# Mutations in a minibinder against a DUF86 domain-containing protein

The target was a bacterial DUF86 domain-containing protein.

Target sequence: MYFVNREEIDNLLIYVEELIPELQQAGMETTTERLALERATHMSVEVMIDVGNKMIDGFIMRDPGSYHDIIDILMDEKVLPYEEENQYKRIIDMRKAVVREYTTVSHERLLSEWNECLGSLRQFPERIRHYLNAELGSVSAFTKE

Starting binder sequence: GREELLRRIAETKNRIEETIEYHEDNEIAAAQVVAEARESGGGPEEVAYYAREYGYIQRRIADSIIFLPQHQAELARLEAELAS

The predicted pose of the binder on its target:
């Protein structure tokens, strides 16, 4: 029996779906725009990490040793496509800039990364929901053993 | 070739930094789970929830300790190959 809290995961996915338009429309001209970009970047990465950890823990996947390893595990389990490995890991890579190196963040670099990687973030909620439906949508069959 | 080897060295160095960062962040998360557990009502369901969350985080901490020397060994191997 998997221990997966679908409500917690869905709340995180809804949250990141609200951030995607902000990232798409992001600018860097004003302090407010730069702060919003930093926060939306940070929270989007945190959602991916949190959802990834919940998937790994709930489905008893192998344990990650790094943030990048979360992406590797989700690809190995076919939650995420290998074809987008580069994009998902580049999203993860932005975490260091906005969390640990925030006094020297290059907002031009963040915008450039999102221009290339936002498509993968946009697809992430549906890919998670697809996996959950495929693995847990059959739960009634398991309970009727 | 040499260009690919240099790229792999840079990637491995980054992985070492990421493993250390992940470990440090999970140490902080473990402390946060303990604090949240102390603020909870302490009923059986809350105790079970926080114990499970703490267990997951402690496993991540333990795995980082295992994975870090593996990454360091890979870096040493790649650097030795570059030097040959």
């Amino acid at each position: 029996m998997y221990f997966v809290n679908r409500e917690e995961i869905d709340n995180l996915l809804i949250y990141v779906e609200e951030l995607i338009p902000e990232l798409q429309q992001a600018g860097m001209e004003t302090t407010t725009e730069r702060l919003a970009l930093e926060r939306a970047t940070h929270m989007s990465v945190e959602v991916m990490i949190d959802v990834g950890n919940k998937m790994i823990d709930g489905f008893i996947m192998r344990d990650p040793g790094s943030y990048h390893d979360i992406i590797d595990i989700l690809m190995d389990e076919k939650v995420l496509p290998y074809e987008e490995e580069n994009q998902y890991k580049r999203i993860i890579d932005m975490r260091k800039a906005v969390v640990r190196e925030y006094t020297t963040v290059s907002h031009e670099r963040l915008l450039s990364e999102w221009n290339e990687c936002l498509g993968s973030l946009r697809q992430f909620p549906e890919r998670i929901r697809h996996y959950l439906n495929a693995e847990l949508g059959s739960v009634s069959a398991f309970t009727k053993e | 070739g040499r260009e690919e080897l240099l790229r792999r060295i840079a990637e491995t160095k980054n992985r070492i930094e990421e493993t250390i960062e992940y470990h440090e962040d999970n140490e902080i998360a473990a402390a946060q789970v303990v604090a949240e557990a102390r603020e909870s009502g302490g009923g059986p369901e809350e105790v079970a929830y926080y114990a499970r969350e703490y267990g997951y985080i402690q496993r991540r901490i333990a795995d980082s300790i295992i994975f870090l020397p593996q990454h360091q060994a890979e870096l040493a191997r790649l650097e030795a190959e570059l030097a040959s």

All structures and outcomes described here were computed by a prediction model, not measured, and real binding may differ.

## Glu18→Asp

Glu18→Asp, in the binder's first helix, was predicted to strengthen binding greatly. Glutamate had hydrogen-bonded to target His68 while lying near the like-charged target Asp93. Aspartate, shorter by a methylene group, hydrogen-bonded to the target's Ser66 and to the backbone of Tyr67 and His68, where a helix begins. Such sites typically expose amide groups that suit a carboxylate, which probably explained the gain. Binder Ser64 also acquired a hydrogen bond to the backbone of target Gly65. This mutant became the parent.

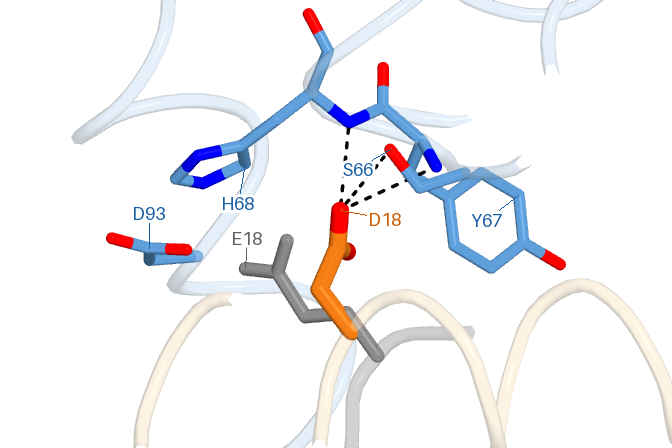
Glu18→Asp, with the old side chain in gray, the new one in orange, and target Ser66, Tyr67, His68 and Asp93 in blue. Only one of the repeated predictions is pictured each time, with dashes for its possible hydrogen bonds; some don't hold up in repeat predictions, and the text doesn't count them.

## Asp18→Ile + Tyr56→Lys

The mutant Asp18→Ile + Tyr56→Lys was a poorer predicted binder than the parent. Isoleucine still lay against target Tyr67 and His68 but could not supply the aspartate's hydrogen bonds. In the binder's second helix, Lys56 added a salt bridge to target Asp57, which tyrosine had merely rested against. The lost hydrogen bonds may have outweighed this charge pair, although neither mutation was tested alone.

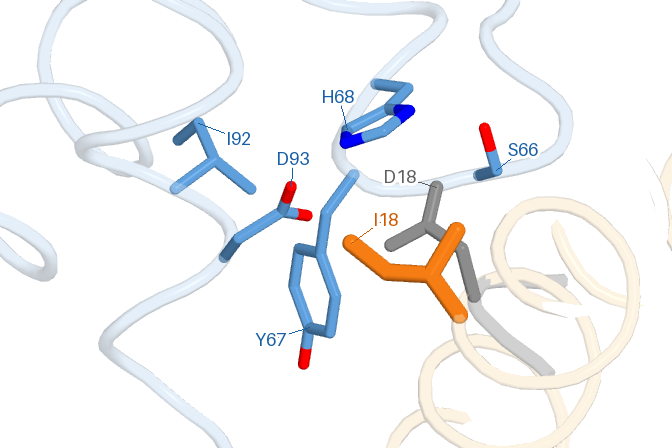
Asp18→Ile beside target Ser66, Tyr67, His68, Ile92 and Asp93.

## Ser64→Ala

Ser64→Ala, in the second helix, came out behind in the prediction. Removing the hydroxyl ended the hydrogen bond to the backbone of target Gly65, and alanine only grazed that residue. Glycine leaves its backbone accessible, so a small polar partner plausibly suited this part of the target loop better than a methyl group.

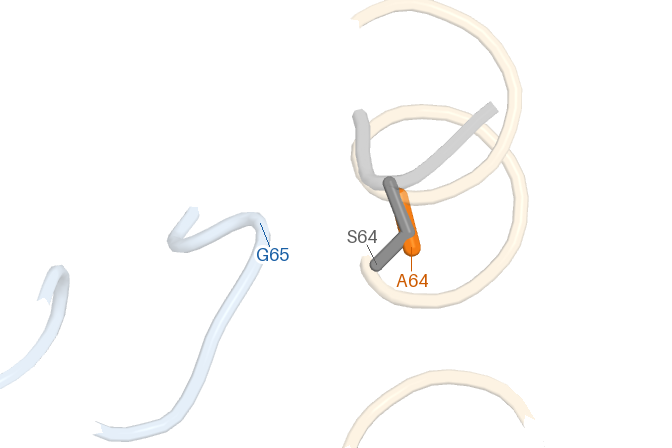
Ser64→Ala opposite target Gly65.

## Glu17→Arg

The charge reversal Glu17→Arg was predicted to weaken binding. From the first helix, glutamate had formed a salt bridge with target Lys96. Arginine lay against the same lysine, so that a likely repulsion between positive charges replaced the attraction.

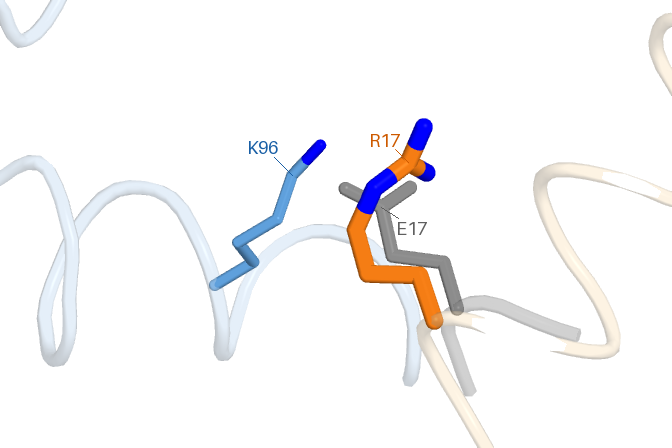
Glu17→Arg next to target Lys96.

## Glu21→Tyr

Glu21→Tyr, one helical turn farther along, gave a better predicted binder and was carried forward. Both side chains rested against target Lys96 and Arg100, so no change of partners explained the gain. The broad aromatic ring may simply have covered the long side chains of those basic residues more fully.

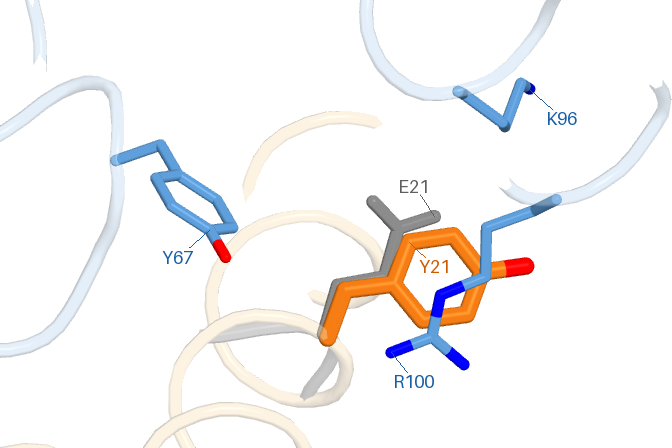
Glu21→Tyr with target Tyr67, Lys96 and Arg100.

## Asp18→Tyr

Asp18→Tyr came out far behind the new parent in the prediction. The mutant could not be placed reliably on the target, leaving its contacts unknown. A bulky ring was probably unable to fit where aspartate had bonded to target Ser66 and the adjoining backbone.

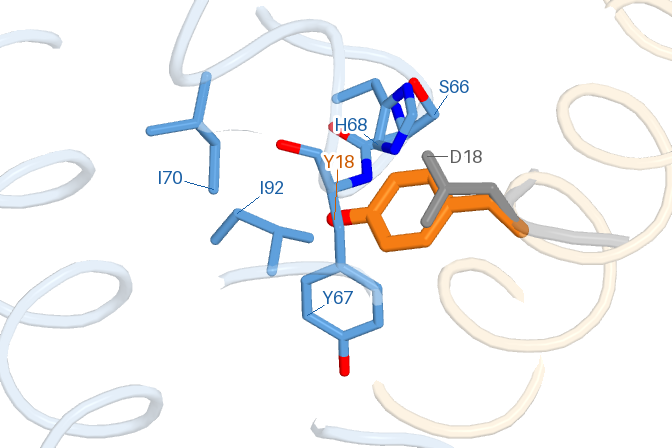
Asp18→Tyr laid onto the parent's pose, with target Ser66, Tyr67, His68, Ile70 and Ile92.

## Tyr22→Arg

Tyr22→Arg, in the first helix, was predicted to weaken binding severely. Tyrosine had lain across the target from Pro64 to Tyr67, also touching its Ile70 and hydrogen-bonding to its Asn53. Arginine found a hydrogen bond to the backbone of target Pro64 but lost Asn53, Gly65 and Ile70, while binder Ser64 lost its own hydrogen bond. A flexible, charged chain seemed a poor substitute for a ring on this uncharged patch.

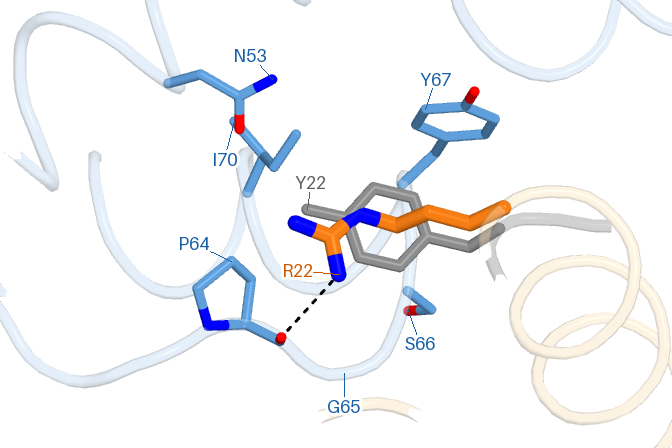
Tyr22→Arg among target Asn53, Pro64, Gly65, Ser66, Tyr67 and Ile70.

## Asn14→Arg

Asn14→Arg produced a much poorer predicted binder. Asparagine had only brushed target His68 and Asp93, whereas arginine formed a salt bridge with the latter. One turn away, however, binder Asp18 lost its hydrogen bonds to target Ser66 and the Tyr67 backbone. The long side chain apparently gained its charge pair by disturbing a more valuable interaction, and new contacts at binder Tyr21 and Phe67 did not compensate.

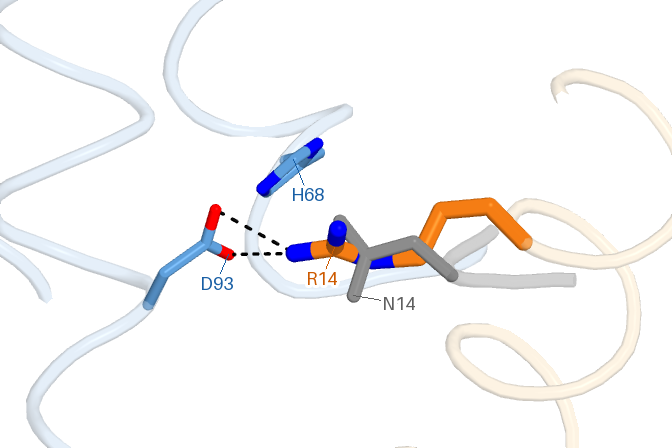
Asn14→Arg near target His68 and Asp93.

## Tyr22→Phe + Phe67→Leu

Together, Tyr22→Phe + Phe67→Leu came out ahead in the prediction, and both passed into the parent. Binder Phe22 kept a ring over target Pro64 to Tyr67, giving up the hydrogen bond to target Asn53 and the contact with Ile70. In the second helix, Leu67 settled against target Gly65, where phenylalanine had lacked a lasting contact. Binder Asn14 gained a hydrogen bond to target Asp93, and binder Ser64 exchanged its hydrogen bond for simple packing, so that bond was dispensable in this setting. Neither mutation could be credited separately.

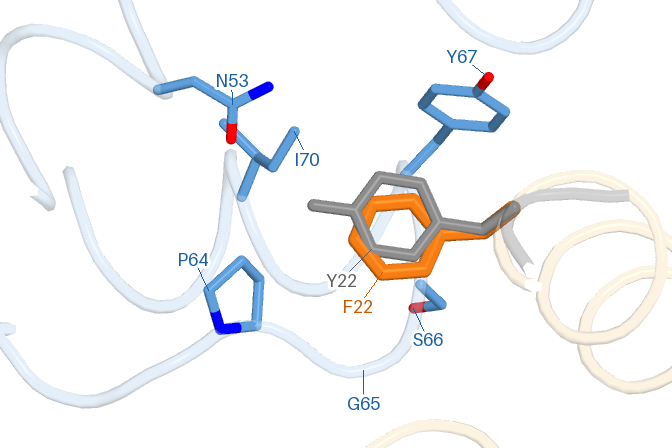
Tyr22→Phe with target Asn53, Pro64 to Tyr67, and Ile70.

## Glu45→Val

Glu45→Val left predicted binding essentially unchanged, and the parent was retained. Neither side chain at this second-helix position engaged the target consistently, which probably explained why removing a charge mattered so little.

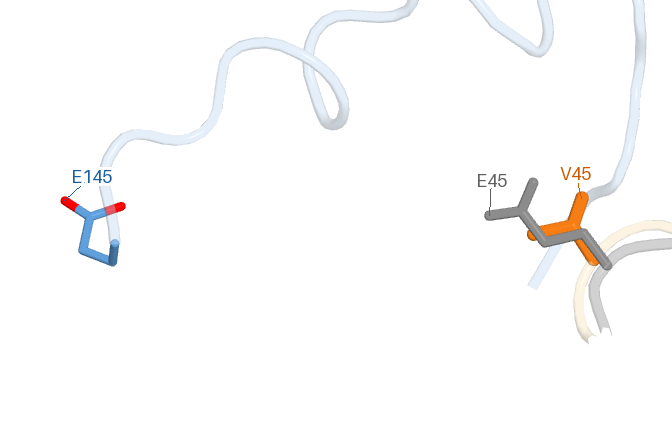
Glu45→Val shown with target Glu145.

## Arg60→Gln

Arg60→Gln, also in the second helix, came out about level in the prediction and was not adopted. Glutamine kept the contact with target Pro64 but lost that with Asn53, along with the salt bridge to target Asp57. Its neighbors may have compensated, since binder Arg52 now paired with that aspartate and binder Tyr56 hydrogen-bonded to target Asn53.

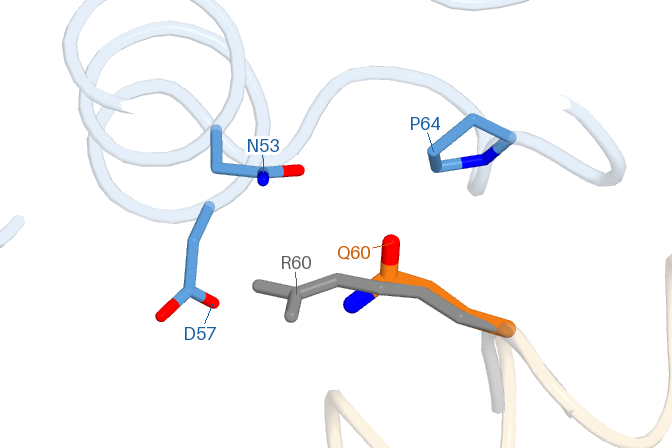
Arg60→Gln facing target Asn53, Asp57 and Pro64.

## Glu17→His

The mutant Glu17→His was predicted to bind about as well as the parent, which stayed in place. Histidine made only glancing contact with target Lys96, and the salt bridge disappeared. That bridge therefore seemed to contribute little, suggesting that the earlier cost of arginine had come mainly from its positive charge or its length.

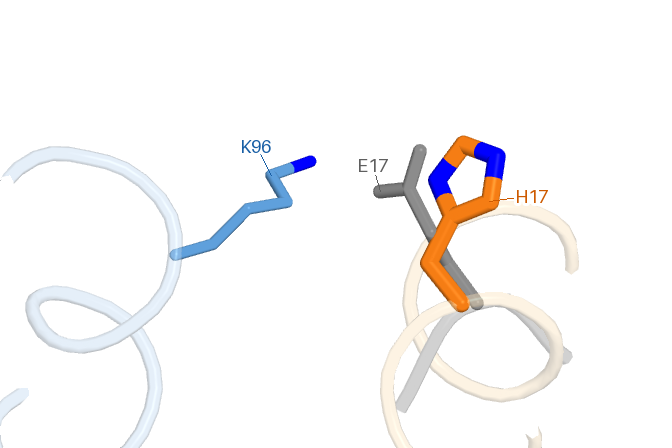
Glu17→His beside target Lys96.

## Phe22→Tyr + Asp25→Leu

Phe22→Tyr + Asp25→Leu was predicted to weaken binding greatly. Tyr22 recovered its former contacts with target Asn53 and Ile70. A turn along the first helix, Leu25 still touched target Tyr67 but lacked the aspartate's hydrogen bond to it and the salt bridges to target Arg95 and Arg100. Because earlier parents had accommodated Tyr22, depriving these arginines of a carboxylate was the likelier cause, though no mutant isolated it.

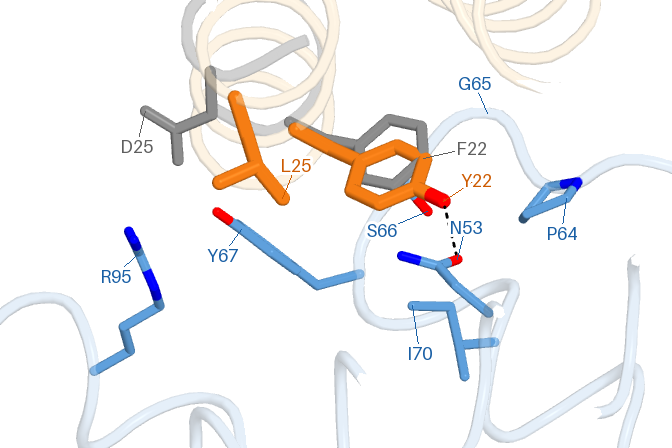
Phe22→Tyr + Asp25→Leu with target Asn53, Pro64 to Tyr67, Ile70 and Arg95.

## Asp18→Tyr with Phe22 and Leu67

Introduced into the parent carrying Phe22 and Leu67, Asp18→Tyr gave a far poorer predicted binder. As before, no dependable arrangement of the complex emerged. The same result in both backgrounds supported the inference that the site at target Ser66, Tyr67 and His68 called for a compact hydrogen-bond acceptor.

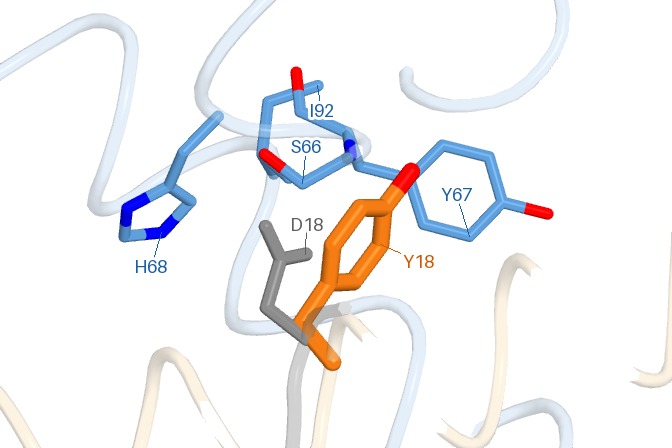
Asp18→Tyr superimposed on the parent's pose, near target Ser66, Tyr67, His68 and Ile92.

## Tyr49→Thr

Tyr49→Thr made no appreciable difference to predicted binding and was not kept. Neither the ring nor the smaller threonine had a persistent partner on the target, consistent with this stretch of the second helix lying outside the interface.

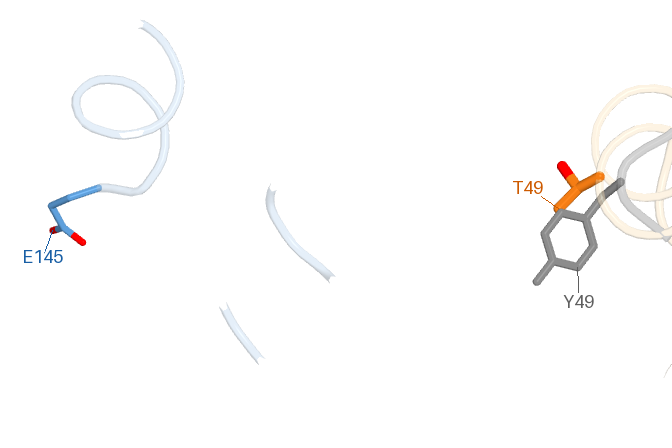
Tyr49→Thr shown with target Glu145.

## Phe22→Met + Tyr56→Asn

The mutant Phe22→Met + Tyr56→Asn fell behind in the prediction. Methionine stayed against target Gly65, Ser66 and Tyr67 but lost Pro64, while binder Asn56 added a hydrogen bond to target Asp57. Aromatic rings often stack well on proline, so losing that contact was a plausible cause, although the mutation at position 56 could also have contributed.

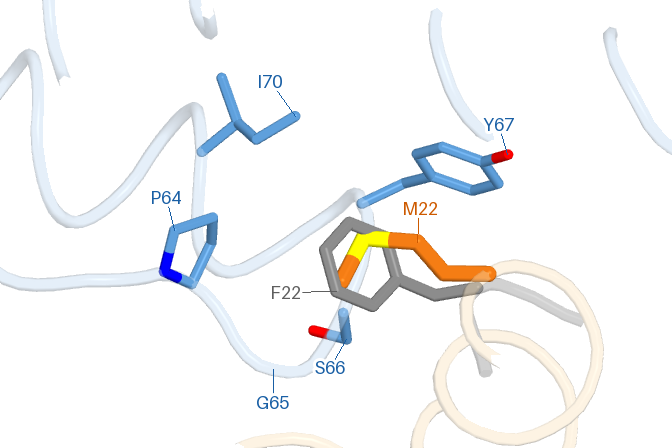
Phe22→Met against target Pro64 to Tyr67 and Ile70.

## Leu67→Ser

Leu67→Ser roughly matched the parent in the prediction, and leucine was retained. Serine scarcely reached target Gly65, against which leucine had packed. The binder's Asp63 gained a contact with target Pro64 but also approached the like-charged target Asp69. Leucine's packing thus appeared inessential.

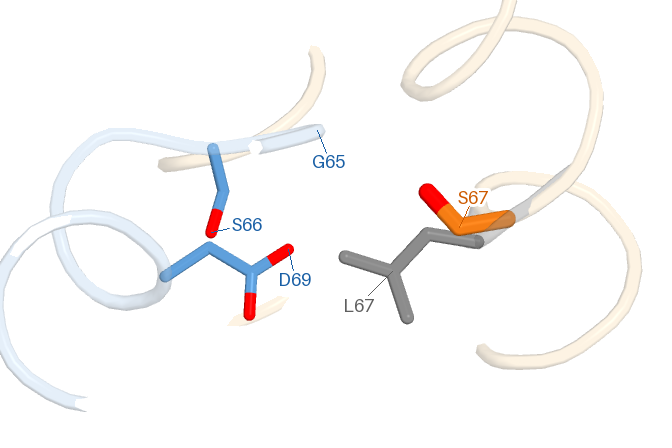
Leu67→Ser near target Gly65, Ser66 and Asp69.

## The final design and the target's preferences

The best design of the series carried Glu18→Asp + Glu21→Tyr + Tyr22→Phe + Phe67→Leu and was a far better predicted binder than the starting sequence.

Final binder sequence: GREELLRRIAETKNRIEDTIYFHEDNEIAAAQVVAEARESGGGPEEVAYYAREYGYIQRRIADSIILLPQHQAELARLEAELAS

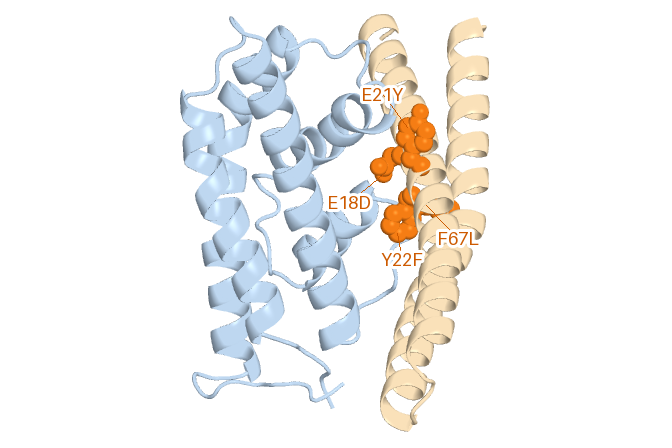
The final complex, with the target in pale blue, the binder in pale orange, and side chains that differ from the start as orange spheres.

The predictions favored an interface anchored by the binder's first helix. The clearest preference was for aspartate at position 18, hydrogen-bonded to target Ser66 and the backbone of Tyr67 and His68. Aromatic rings were favored at position 21, against target Lys96 and Arg100, and at position 22, across target Pro64 to Tyr67. Aspartate at position 25 appeared important as a partner for target Arg95 and Arg100, though that evidence came from a double mutant. On the second helix, serine was preferred to alanine at position 64, facing target Gly65, whereas binder positions 45, 49, 60 and 67 each tolerated a substitution.

The predictions disfavored a bulky ring at binder position 18 and arginine at positions 14, 17 and 22. Hydrophobic replacements for binder Asp18 or Asp25 also fared poorly in double mutants. A new salt bridge was no assurance of stronger predicted binding, particularly when the hydrogen bonds of Asp18 were lost along with it.